Tuning a nanobody against Immunity protein 51

A glycine, with only a hydrogen for a side chain, sits between a leucine and an arginine in a loop of Immunity protein 51 from Methylobacteriaceae. That loop is part of the site where our 112-residue nanobody is modelled. Every structure and ranking here is computed, and none has been checked by experiment.

The target, possibly one domain of the full protein: MAAGPSTDRETYAPFILGRSLLLVDPGLTAKAGIFRRRTGWIGNGYDWQSVATTVLTMRHPDMSGRIAFDSSADMFVARGDPADLIILAGAMRTAYHDDGLLTDVLSRAVLD

The starting nanobody: EVQLVESGGGLVQAGGSLRLSCVASGINLSSGATAWYRQPPGNERDWVATIFREEEFYADSVKGRFTVSRDNAKNTLYLQMNSLEPEDTATYYCWDIKNKIWGQGTLVTVSS

Modelled complex:
Amino acid sequence: MAAGPSTDRETYAPFILGRSLLLVDPGLTAKAGIFRRRTGWIGNGYDWQSVATTVLTMRHPDMSGRIAFDSSADMFVARGDPADLIILAGAMRTAYHDDGLLTDVLSRAVLD
Amino acid sequence: EVQLVESGGGLVQAGGSLRLSCVASGINLSSGATAWYRQPPGNERDWVATIFREEEFYADSVKGRFTVSRDNAKNTLYLQMNSLEPEDTATYYCWDIKNKIWGQGTLVTVSS
Repeated sequence: MAAGPSTDRETYAPFILGRSLLLVDPGLTAKAGIFRRRTGWIGNGYDWQSVATTVLTMRHPDMSGRIAFDSSADMFVARGDPADLIILAGAMRTAYHDDGLLTDVLSRAVLD
Repeated sequence: EVQLVESGGGLVQAGGSLRLSCVASGINLSSGATAWYRQPPGNERDWVATIFREEEFYADSVKGRFTVSRDNAKNTLYLQMNSLEPEDTATYYCWDIKNKIWGQGTLVTVSS
């Protein structure tokens, strides 16, 4: 159960989807423990961008050149066409809520 | 002193409108993302809307009824709430994502 503020009622929770796809606190740091099991990962916005890049390479390579990122330590930000962002949002939500999948994605990811 | 102060709450009939304000001091709201959350009585804080640069993000339950905006000259975040419903009854909080600070809240009560 979330200890504080939540986006749990949203379709792609904890990601927020508008003209961009965002992940911010508290959802951003809630998974930091999984990231920190691996050297060099801390679960910040740049790390979630690496998750996104890996997911795109694995499952949607045709989209990878159409997604732009604008992430920081404090947030994950992806930009693209609305249809592409919907696909990415779903994939990211799936990885977020499946610790095994997230762990697997991280094993394949490149640190930025 | 770093502070967020919400105002503009009150009692309103269903179908009515209110405009909430969040005045920031000690930080610059335009440097990051700022959000409105609400806490219905006896419940957790739920995300309502976020503004990041020039992009607006809305929870599904408020899309088309609420508008988030920011006045950089006044260092103030706004939430225009139209077509209010009893389910919108909550204490509304301003949240600065980068600095991780909350305001004190302003109560909105929507009567049927």

Numbering runs sequentially along each chain rather than by an antibody scheme. Mutations are always in the nanobody, and each round is compared with the best design so far.

Round 1 is S31->K/I97->N. S31 in CDR1 has no lasting target contact, while I97 in CDR3 rests on target V24. The pair ranks higher and is carried forward. K31 makes no lasting contact either, but N97 keeps V24 and hydrogen bonds to the backbone of target D25 and D74. The nanobody's K98 also gains a salt bridge to D74. An amide probably suits these exposed backbone groups, which isoleucine cannot hydrogen bond with.

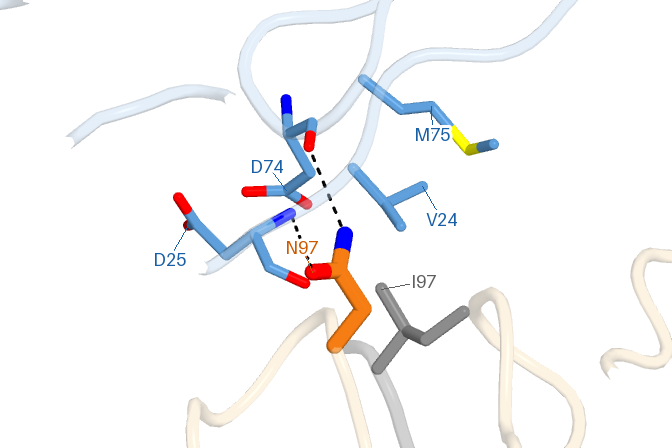
I97->N beside target V24, D25, D74 and M75, with the old side chain gray, the new one orange and the target blue. Dashes in these pictures mark polar contacts in a single prediction; the discussion ignores those that don't recur across predictions.

Round 2 tries A33->L/F57->L. A33 in CDR1 grazes target V24 and M75, and F57 in CDR2 lies across target I16, L17, G18, S20 and L22. The calculation strongly disfavors the pair and finds no reliable placement. Leucine may be a poor substitute for a flat ring over the glycine, though either mutation could be responsible.

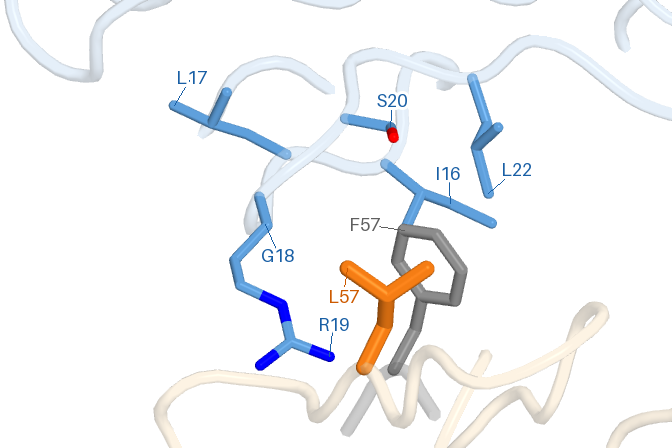
F57->L against target I16 through S20 and L22.

Round 3 makes F57->Y/Y58->S, changing that same ring and a neighbor with no steady contact. This is expected to help, and it becomes the best design so far. Y57 covers the same target residues, and S58 stays out of contact. The nanobody's F52 gains target V77, while its E55 loses hydrogen bonds to target R19 and S20. CDR2 may settle more snugly, but neither mutation can be credited alone.

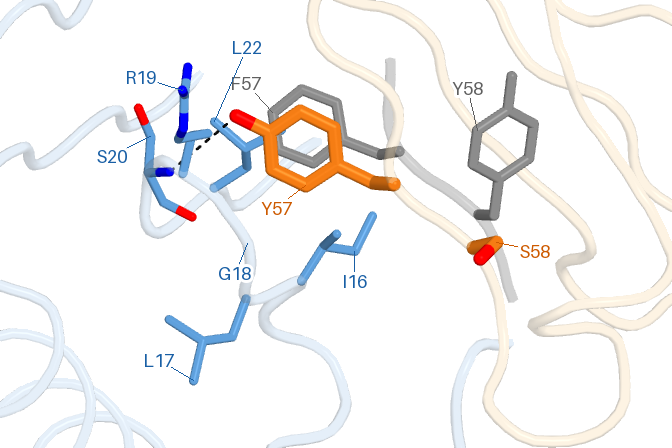
F57->Y/Y58->S near target I16 through S20 and L22.

Round 4 brings R53->K/N97->S. R53 in CDR2 forms a salt bridge with target D70, close to the like-charged target R79, and N97 holds its backbone hydrogen bonds. The design ranks far lower. K53 keeps the salt bridge, whereas S97 retains only the V24 contact. Serine is probably too short to reach the target backbone.

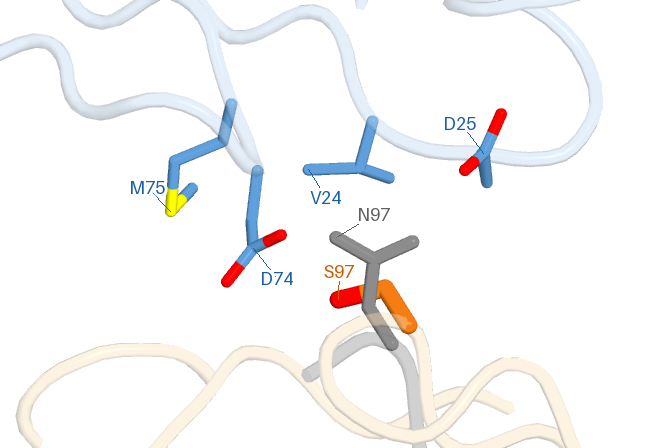
N97->S beside target V24, D25, D74 and M75.

In round 5, Y57->L/A59->Y replaces the ring on the glycine loop and a CDR2 alanine that brushes target E10. The pair is expected to hurt badly, and no convincing complex emerges. Leucine at 57 is again a suspect, though the bulk added at 59 could also matter.

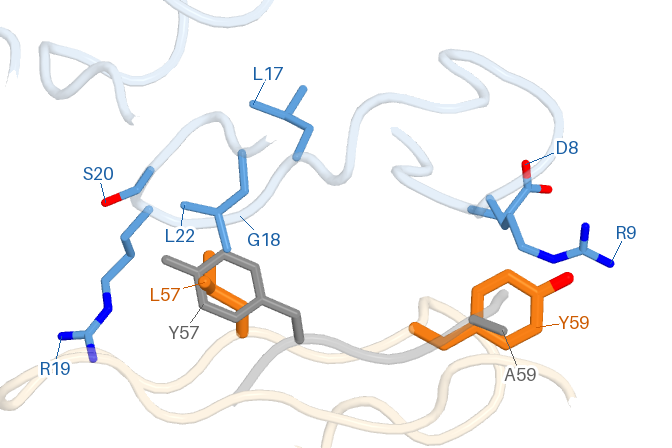
Y57->L/A59->Y near target D8, R9, L17 through S20 and L22.

Round 6 tests A59->V/K100->S. A59 only skims target E10, while K100 in CDR3 leans on target D25 and forms a salt bridge with it. The variant ranks much lower, with its position left uncertain. Serine cannot replace the positive charge, a plausible cost that is not separable from the valine's effect.

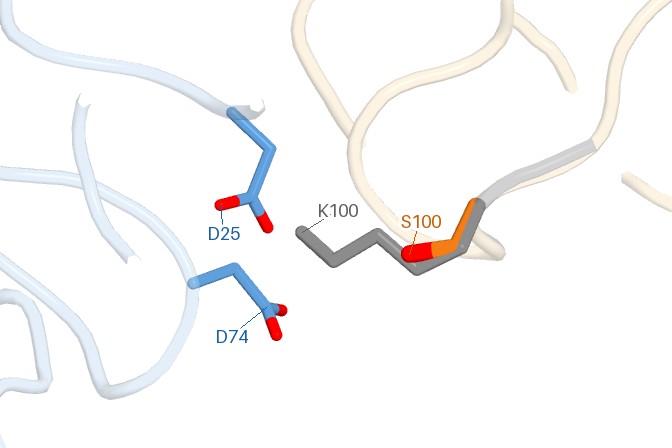
K100->S near target D25 and D74, overlaid on the earlier design's pose.

Round 7, Y57->W/S58->F, enlarges both the loop-covering ring and its noncontacting neighbor. The calculation disfavors it. W57 keeps target I16, L17 and L22 and hydrogen bonds to the S20 backbone, but loses G18, and F58 just reaches target E10. The nanobody's F52 loses target L22 and V77, and its A33 loses M75. The added bulk may lift CDR2 off this hydrophobic patch.

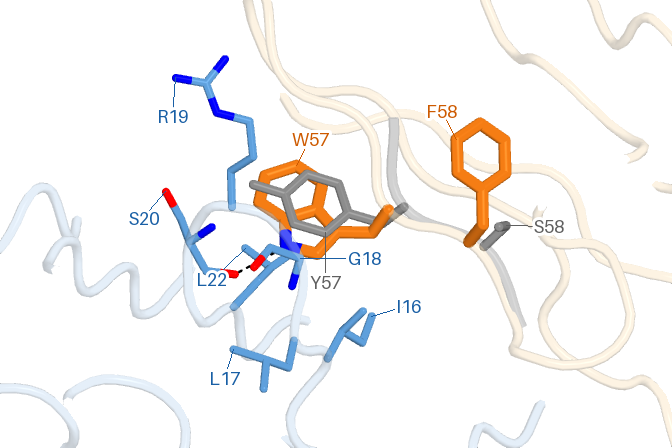
Y57->W/S58->F near target I16 through S20 and L22.

Round 8 is E55->Q/Y57->F. E55 in CDR2 lies against target R19 and forms a salt bridge with target R79, while Y57 spans the loop. This ranks far lower. F57 keeps the ring's contacts, and Q55 stays on R19 but trades the salt bridge for a hydrogen bond to target S20. Losing a negative charge between two arginines is a likely cost, although the missing tyrosine hydroxyl may contribute.

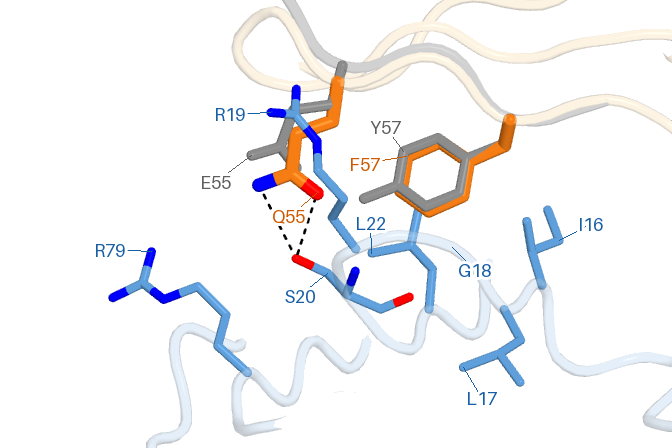
E55->Q/Y57->F near target I16 through S20, L22 and R79.

Round 9 combines E55->D/A59->Y, altering the partner of target R79 and the alanine beside target E10. It is strongly disfavored, and the nanobody shifts. D55 pairs with target R19 instead of R79. Y59 contacts target R9 and hydrogen bonds to E10, while the nanobody's D60 loses its backbone bond to E10. Charge alone may not suffice at 55 without glutamate's reach, though the tyrosine could also drive the shift.

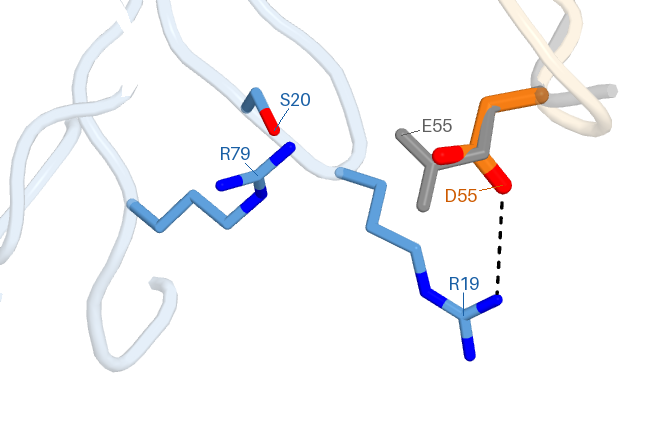
E55->D among target R19, S20 and R79.

With R53->S/Y57->D, round 10 replaces the partner of target D70 and the ring over the loop. The result ranks far lower and has no dependable pose. A salt bridge is no longer possible at 53, and a small charged group probably sits poorly among the target's isoleucine and leucines.

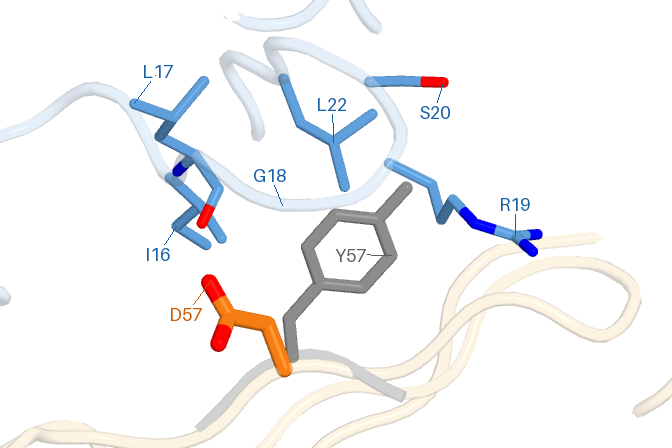
Y57->D near target I16 through S20 and L22, overlaid on the earlier design's pose.

Round 11 tries E55->N/Y57->R, changing the link to target R79 along with the same ring. The calculation heavily disfavors it and cannot settle on a complex. The pair removes a negative charge and adds a positive one near target R19, which may be repulsive.

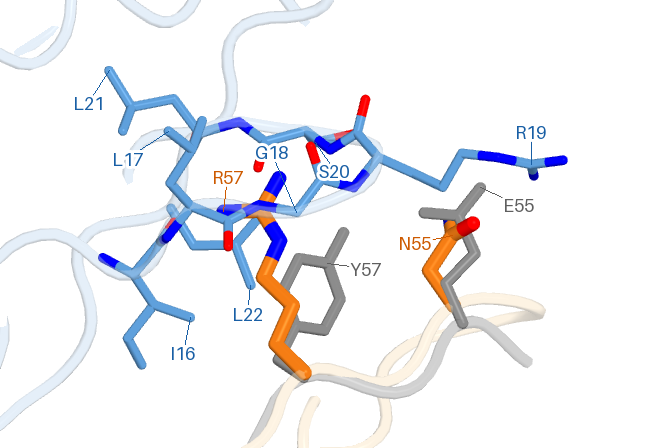
E55->N/Y57->R near target I16 through L22, overlaid on the earlier design's pose.

Round 12, Y57->L/N97->L, puts leucine in place of both the loop's ring and the amide that bonds to target D25 and D74. This is expected to hurt greatly, and the placement is again unreliable. Leucine offers neither a flat face nor side-chain hydrogen bonds, so both contact areas may suffer.

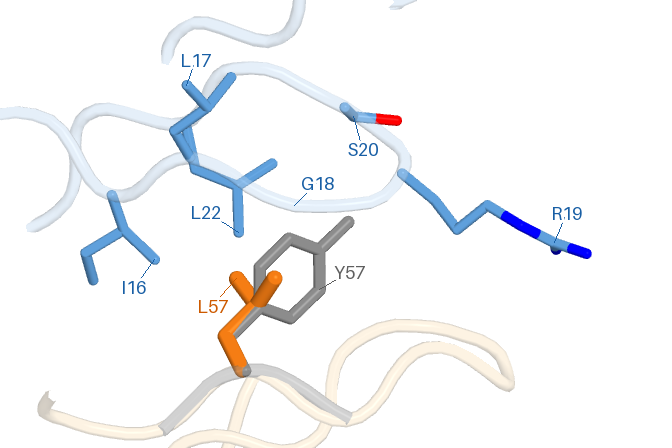
Y57->L near target I16 through S20 and L22, overlaid on the earlier design's pose.

Round 13 makes R53->T/N97->D, at the salt bridge to target D70 and the backbone bonds to target D25 and D74. The design ranks much lower. T53 loses D70 and only brushes target R79. D97 keeps target V24 and the D25 backbone bond, but loses the D74 bond and brings its charge close to D25. Both mutations probably weaken the match with the target's aspartates.

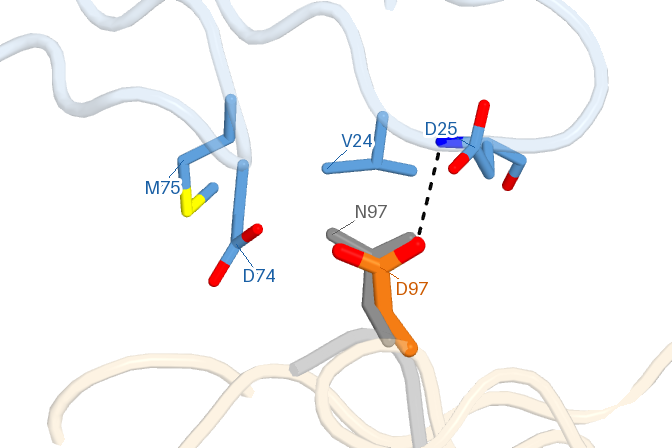
N97->D beside target V24, D25, D74 and M75.

Round 14 is A33->L/K98->R. A33 now rests on target M75, and K98 in CDR3 forms a salt bridge with target D74. The pair ranks lower. L33 touches both target V24 and M75, but R98 makes only glancing contact with D74, so the lost salt bridge may be the cost. Leucine can evidently be accommodated at 33, which points toward position 57 as the larger problem in round 2.

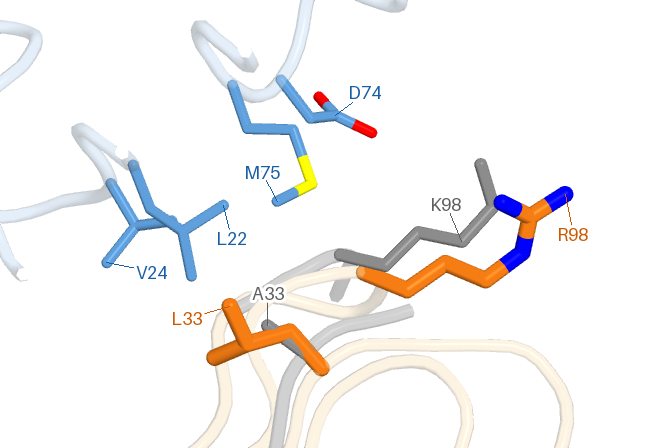
A33->L/K98->R near target L22, V24, D74 and M75.

Round 15 pairs R53->K/Y57->S, changing the partner of target D70 and the ring on the loop. The calculation disfavors it by a wide margin. K53 again holds the salt bridge, but S57 merely skims target I16 through R19. The lost ring surface is the likelier cause, though lysine is never tested alone.

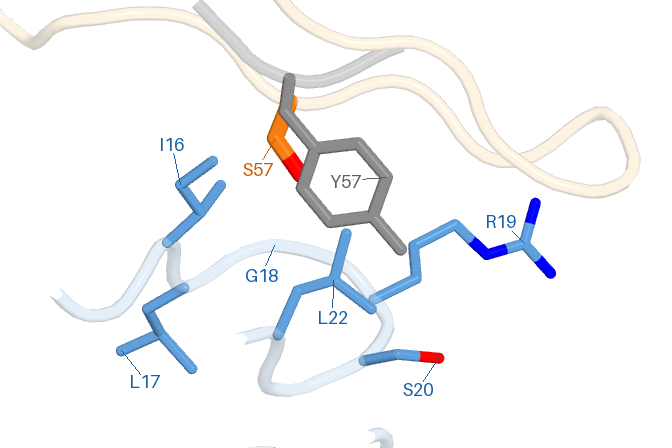
Y57->S against target I16 through S20 and L22.

Round 16 tests A33->Q/A59->Y, replacing the alanines that touch target M75 and graze target E10. It ranks far lower, without a trustworthy pose. Both sites may be crowded by larger side chains, but there are no contacts to confirm this.

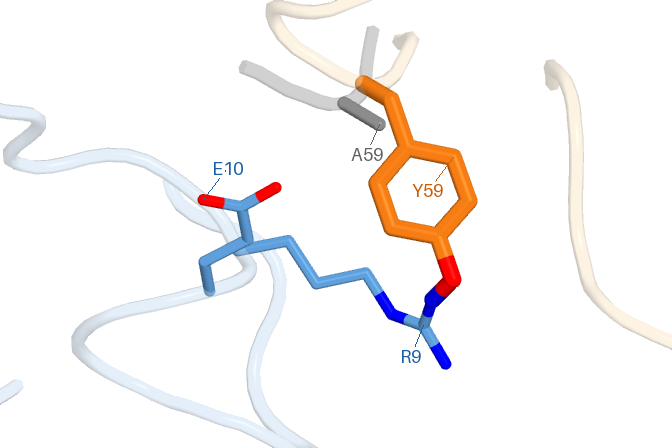
A59->Y near target R9 and E10.

The best design overall comes from round 3 and carries S31->K/F57->Y/Y58->S/I97->N. It ranks far higher than the start, and its interface is predicted with confidence.

Its sequence: EVQLVESGGGLVQAGGSLRLSCVASGINLSKGATAWYRQPPGNERDWVATIFREEEYSADSVKGRFTVSRDNAKNTLYLQMNSLEPEDTATYYCWDNKNKIWGQGTLVTVSS

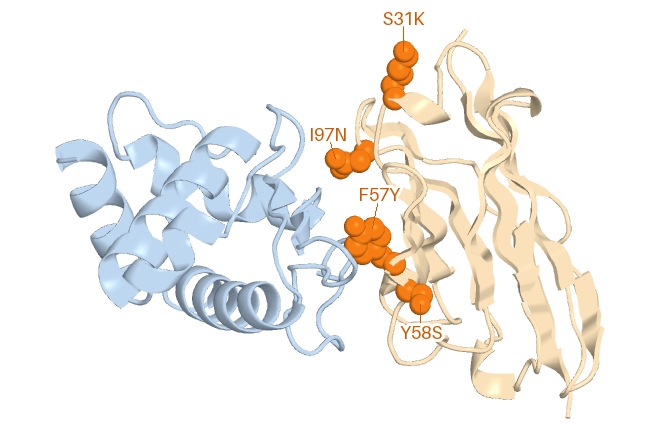
The final complex, with the target pale blue, the nanobody pale orange and the side chains that differ from the start as orange spheres.

Because mutations come in pairs, the lessons for single positions are inferences. The predictions favor a flat ring at nanobody position 57, over target G18 and its hydrophobic neighbors, with tyrosine in the best design. Beside it, the nanobody's F52 covers target L22, M75 and V77, and its framework W47 lies on target E10 and I16. Neither is mutated here.

Around this core, the predictions favor matched charges and a well-placed amide: E55 for target R79, R53 for target D70, K98 for target D74, K100 for target D25, and N97 for the backbone of D25 and D74. They disfavor designs with a non-aromatic residue at 57, a shortened or neutral side chain at 55, a serine, leucine or acid at 97, or anything larger than alanine at 33 or 59.